Student: What surface does this nanobody cover? Its target is the YchJ-like middle NTF2-like domain-containing protein from Fusobacterium.

Target: MSNPKTALELMKARYEAYTKGNIEFIKNTHDPKTAKGIDWKEAEEWSKNSKWLGLEIVETIAGTQFDKEGIVEFKARYVDLISGEEVVHHERSYFVKKGRHWYYKGWLPIK

Starting nanobody: QVQLVESGGGLVQPGRSLRLSCAASGYTSRINIMAWYRQAPGKQRELVASINRPGLAQYADSVKGRFTISRDNGKNTVYLQMNSLKPEDTAVYYCNVNDDDYWGQGTQVTVSS

Tutor: It covers strands bearing the target's W107, neighboring helix and loop residues from T34 to W46, and an acidic patch around D80 and E85. The binder's CDR1 loop meets that patch, while CDR2 spans the target's E42 and W107. Numbering is sequential along each chain, without an antibody scheme. All structures and effects on binding here are computed predictions, not measurements.

Student: The binder's S50, in CDR2, rests against the target's W107. What does S to H at position 50 do?

Tutor: It scores above the start and becomes the current lead. H50 keeps the packing and adds a hydrogen bond to W107, probably helped by its longer reach. The binder's T28 and S29 also gain hydrogen bonds to the target's E85.

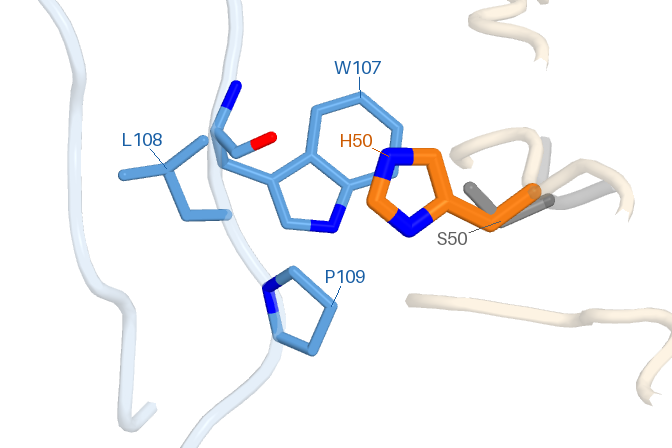
S to H at position 50, with the old side chain gray, the new one orange, and target W107, L108 and P109 blue. In every panel, a dashed line is a polar contact in that particular model; the text follows the consensus of the predictions, so the two can differ.

Student: What about R to M at position 30, R to N at position 53 and D to E at position 99? The old residues, one per CDR, touch the target's W46, E42 and I110, respectively.

Tutor: That is a large predicted loss, and the binder cannot be placed reliably. Removing the salt bridge to E42 may contribute, but the edits' effects cannot be separated.

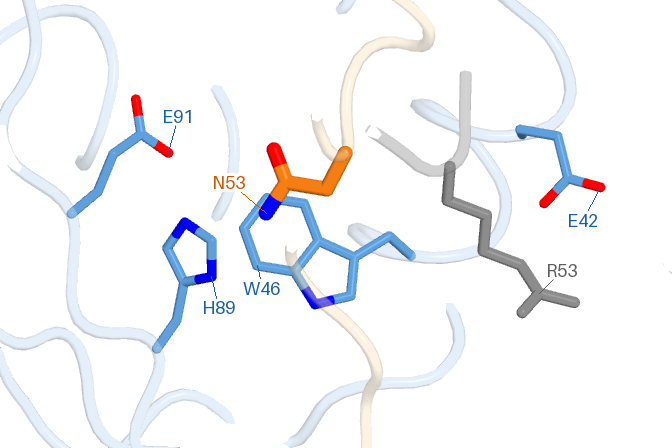
R to N at position 53, laid onto the earlier pose near target E42, W46, H89 and E91.

Student: In CDR2, L56 nestles among the target's H30, T34, I38 and W107. How does L to I at position 56 fare?

Tutor: It scores far below the current lead, with no dependable pose. Both residues are hydrophobic, so isoleucine's branch near the backbone may be a poor fit.

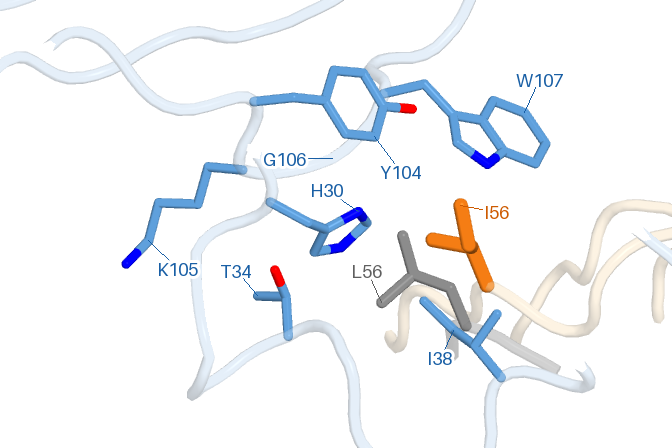
L to I at position 56, among target H30, T34, I38 and W107.

Student: And R to T at position 53 alone, replacing the arginine that pairs with the target's E42?

Tutor: The predicted loss is large. No reliable arrangement emerges, plausibly because short, neutral threonine cannot replace the salt bridge.

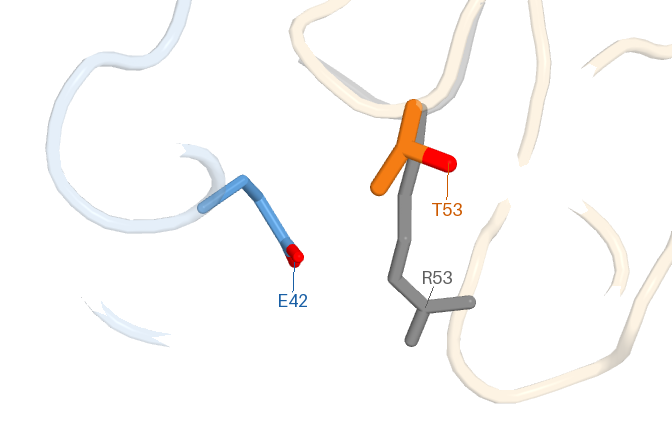
R to T at position 53, laid onto the earlier pose beside target E42.

Student: Next come H to G at position 50, I to V at position 51 and P to V at position 54. H50 hydrogen-bonds to the target's W107, I51 grazes it, and P54 touches E42 and bonds to D39 through the backbone.

Tutor: This variant scores far above the current lead, and all three edits carry forward. G50 and V51 hardly reach W107, but V54 keeps the backbone bond and packs against the target's I38, E42 and A43. The binder's R53 now lies against the target's W46 and hydrogen-bonds to Y78. The loop may settle more snugly, though no single edit can take the credit.

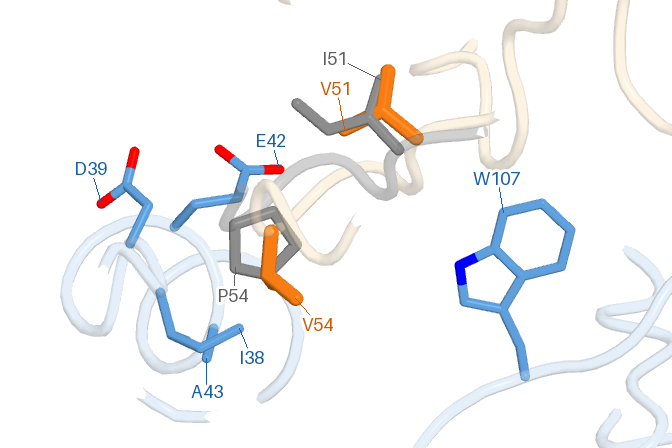
P to V at position 54 and I to V at position 51, with target I38, D39, E42, A43 and W107.

Student: Suppose we combine N to L at position 52, R to K at position 53 and D to I at position 99. On the target, N52 touches W107, R53 engages E42, W46 and Y78, and D99 skims P109 and I110.

Tutor: Together they bring a large predicted loss. L52 still meets W107 and I99 contacts I110, but K53 merely rests against E42. Lysine keeps the charge, so the loss of arginine's flat, hydrogen-bonding tip is one possible cause.

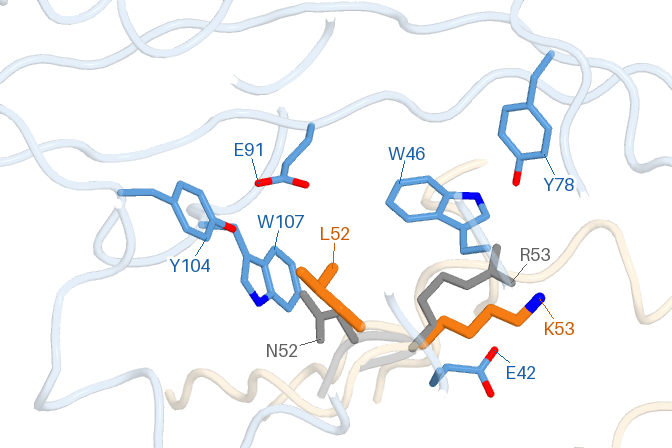
R to K at position 53 and N to L at position 52, near target E42, W46, Y78 and W107.

Student: L56 now touches the target's T34, Y104, G106 and W107. What happens with L to V at position 56?

Tutor: It scores below the current lead. V56 keeps the backbone hydrogen bond and packing with W107 and meets the target's I38, but loses T34, Y104 and G106. Valine seems too short to fill this hollow.

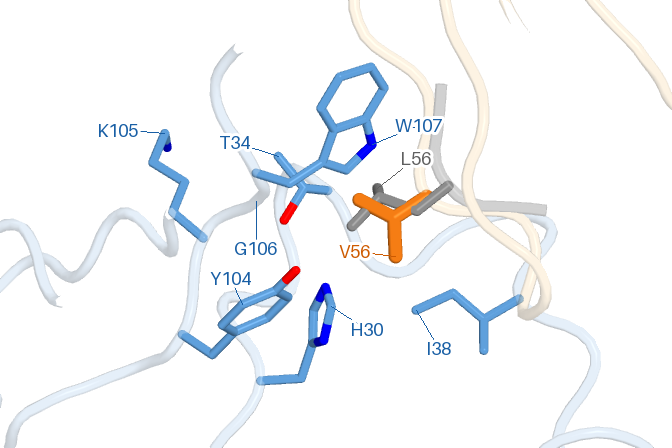
L to V at position 56, among target T34, I38, Y104, G106 and W107.

Student: What about N to W at position 52, where asparagine leans on the target's W107?

Tutor: The variant falls far below the current lead. W52 reaches the target's H89 and E91 as well as W107, but the binder's L56 loses its backbone bond to W107. The bulky ring may push CDR2 out of position despite the added contacts.

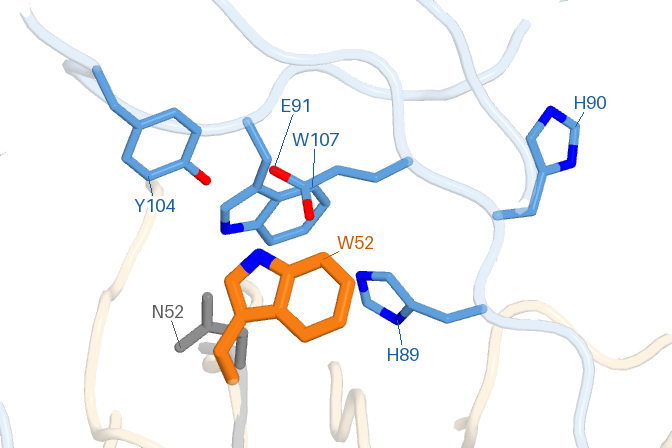
N to W at position 52, beside target H89, E91 and W107.

Student: How does R to P at position 53 do, given arginine's contacts with the target's E42, W46 and Y78?

Tutor: It gives a large predicted loss. P53 only brushes E42, and the binder's S29 loses hydrogen bonds to the target's D80 and S83. Proline lacks arginine's reach and charge, and its rigid ring may also distort the loop.

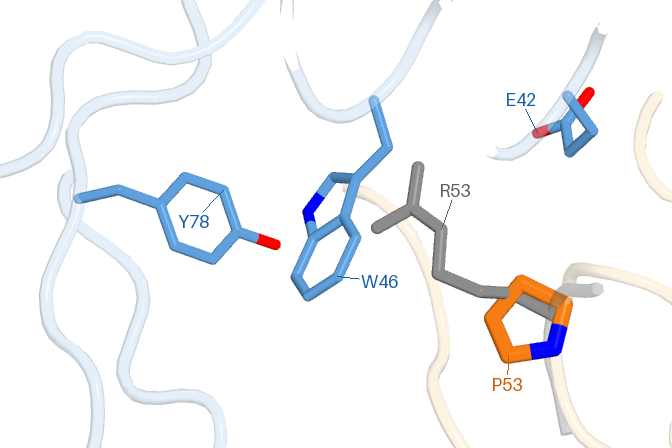
R to P at position 53, with target E42, W46 and Y78.

Student: Consider N to V at position 52, V to I at position 54 and L to V at position 56. N52 and L56 contact the target's W107, while V54 covers its I38, E42 and A43.

Tutor: That combination scores far below the current lead. V52 and I54 keep the same partners, while V56 gives up the target's T34 and G106 and gains I38. V56 is already a predicted loss alone, but the contacts do not explain the size of this one.

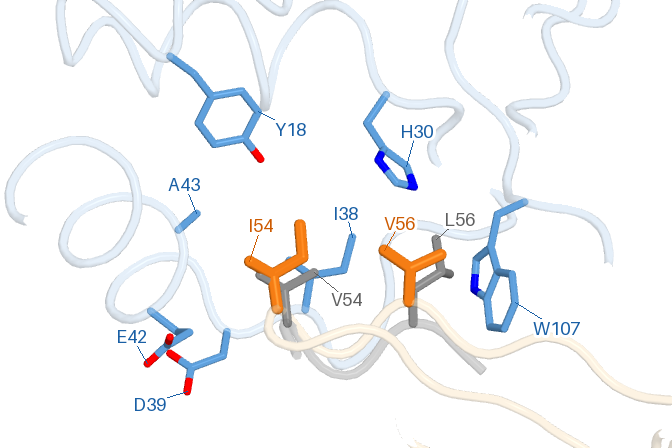
L to V at position 56 and V to I at position 54, near target I38, E42, A43 and W107.

Student: V51 has only glancing contact with the target's W107. What does V to K at position 51 change?

Tutor: The score is about level, so valine stays. K51 is just as peripheral, suggesting that this side chain contributes little to the interface.

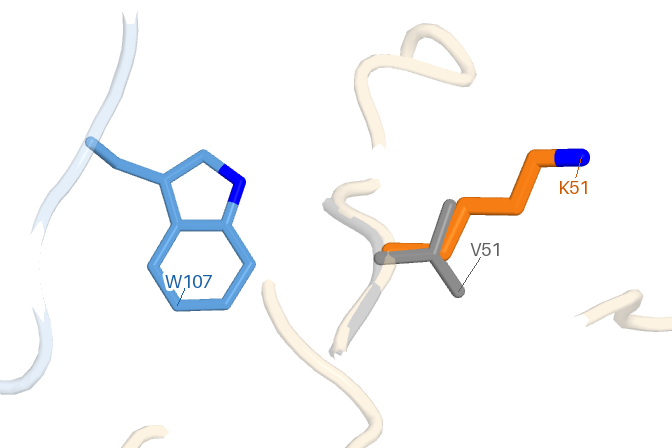
V to K at position 51, near target W107.

Student: In CDR1, I33 sits against the target's W107. What about I to K at position 33?

Tutor: It is a predicted gain, and this variant becomes the current lead. K33 still packs against W107, the binder's framework residue L47 joins it, and its N32 gains a hydrogen bond to the target's Y78. Lysine's long chain and positive tip can suit an aromatic face, though the benefit may come from those neighbors.

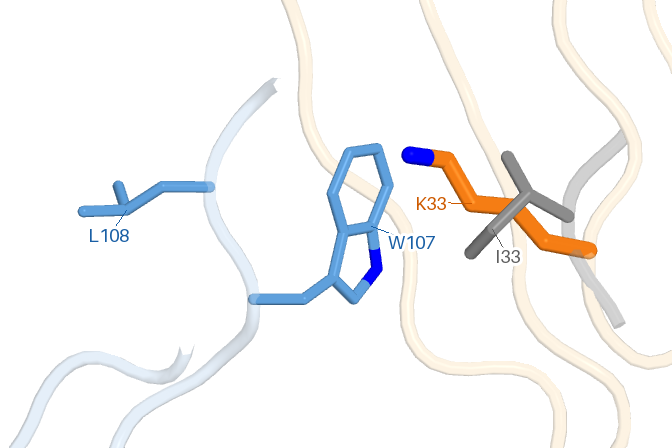
I to K at position 33, beside target W107 and L108.

Student: And G to M at position 50, where glycine scarcely meets the target's W107?

Tutor: It roughly ties with the current lead, which keeps glycine. M50 lies along the target's W107, L108 and P109, but the binder's L47 and Q58 lose interactions with W107, and its L56 leaves the target's T34. These changes may cancel out.

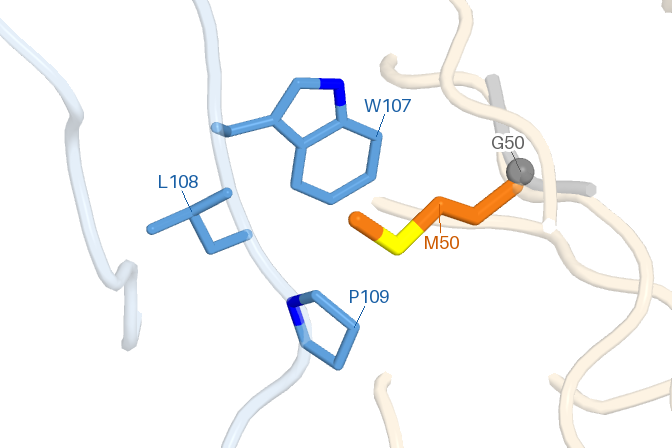
G to M at position 50, with target W107, L108 and P109.

Student: What if we restore starting residues with G to S at position 50, V to I at position 51 and V to P at position 54? G50 and V51 graze the target's W107, and V54 contacts its I38, D39, E42 and A43.

Tutor: The result scores far below the current lead and has no trustworthy pose. This suggests that the earlier CDR2 edits still matter as a group with K33 present.

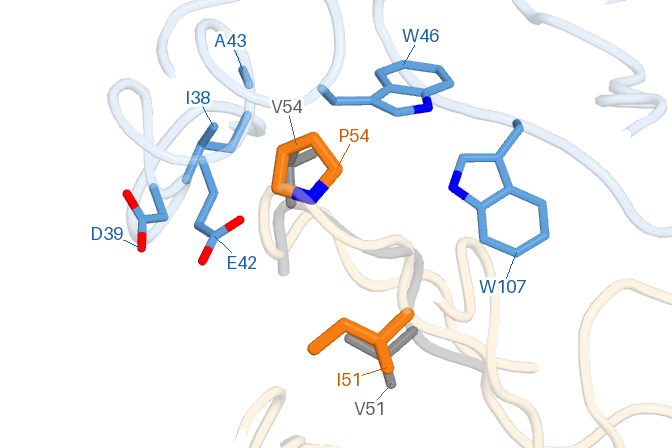
V to P at position 54 and V to I at position 51, near target I38, D39, E42, A43 and W107.

Student: Take S to G at position 29, N to I at position 32 and R to Y at position 53. On the target, S29 hydrogen-bonds to D80, S83 and E85, N32 bonds to Y78, and R53 engages E42, W46 and Y78.

Tutor: A large predicted loss follows. G29 makes only faint contact, while I32 and Y53 both settle against W46. That packing apparently cannot replace the lost polar interactions, though each edit's share is unknown.

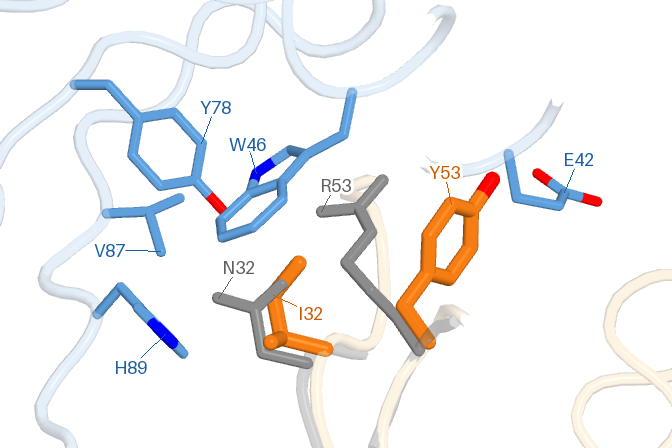
R to Y at position 53 and N to I at position 32, near target E42, W46 and Y78.

Student: What does S to T at position 29 do, where serine bonds to the target's D80, S83 and E85?

Tutor: The prediction hardly moves, and serine stays. T29 loses those hydrogen bonds but packs against the target's D80, E85 and V87, so its extra methyl group may compensate.

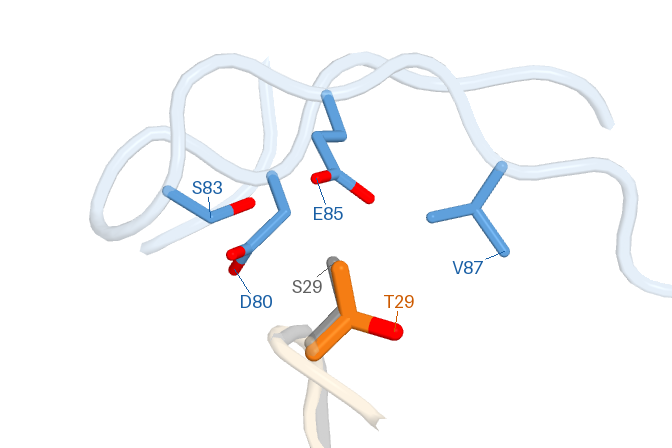
S to T at position 29, among target D80, S83, E85 and V87.

Student: How about R to V at position 53, facing the target's E42, W46 and Y78?

Tutor: It scores far below the current lead. V53 touches W46 but offers neither the salt bridge to E42 nor the hydrogen bond to Y78. Hydrophobic contact alone seems insufficient here.

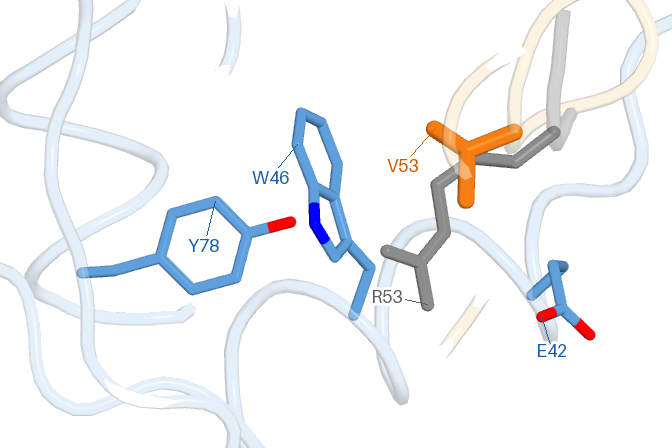
R to V at position 53, with target E42, W46 and Y78.

Student: In CDR2, Q58 touches the target's W107 and hydrogen-bonds to its backbone. What about Q to E at position 58?

Tutor: There is no clear change, so glutamine remains. E58 keeps the packing without the hydrogen bond, suggesting that this bond is dispensable.

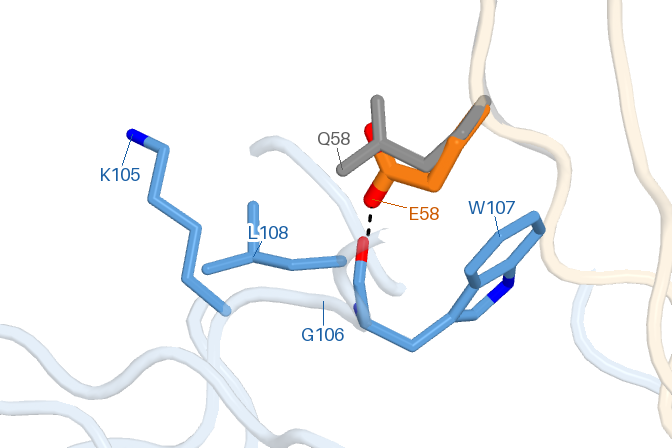
Q to E at position 58, beside target K105, G106, W107 and L108.

Student: Which design comes out best overall?

Tutor: The current lead, which scores far above the start. It carries I to K at position 33, S to G at position 50, I to V at position 51 and P to V at position 54.

Final nanobody: QVQLVESGGGLVQPGRSLRLSCAASGYTSRINKMAWYRQAPGKQRELVAGVNRVGLAQYADSVKGRFTISRDNGKNTVYLQMNSLKPEDTAVYYCNVNDDDYWGQGTQVTVSS

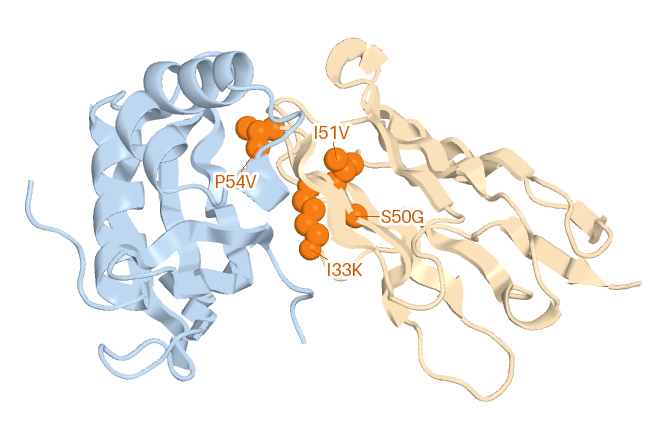
The whole final complex, with the target pale blue, the binder pale orange and side chains that differ from the start as orange spheres.

Student: So what does this target want from a binder?

Tutor: The predictions favor a closely fitted CDR2. Binder position 53 prefers arginine, which combines a salt bridge, packing and a hydrogen bond at the target's E42, W46 and Y78. Position 56 prefers leucine beside the target's T34, Y104 and W107, and position 52 does best with its compact asparagine. Valine at 54 covers the target's I38, E42 and A43, though its support comes jointly with the binder's G50 and V51.

In CDR1, they favor lysine at 33 against the target's W107 and serine or threonine at 29 by the acidic patch. Binder positions 50, 51 and 58 allow some variety. They argue against replacing R53, putting isoleucine or valine at 56, or crowding 52 with tryptophan. Even a conservative edit, or one that adds contacts, can bring a large predicted loss on this surface.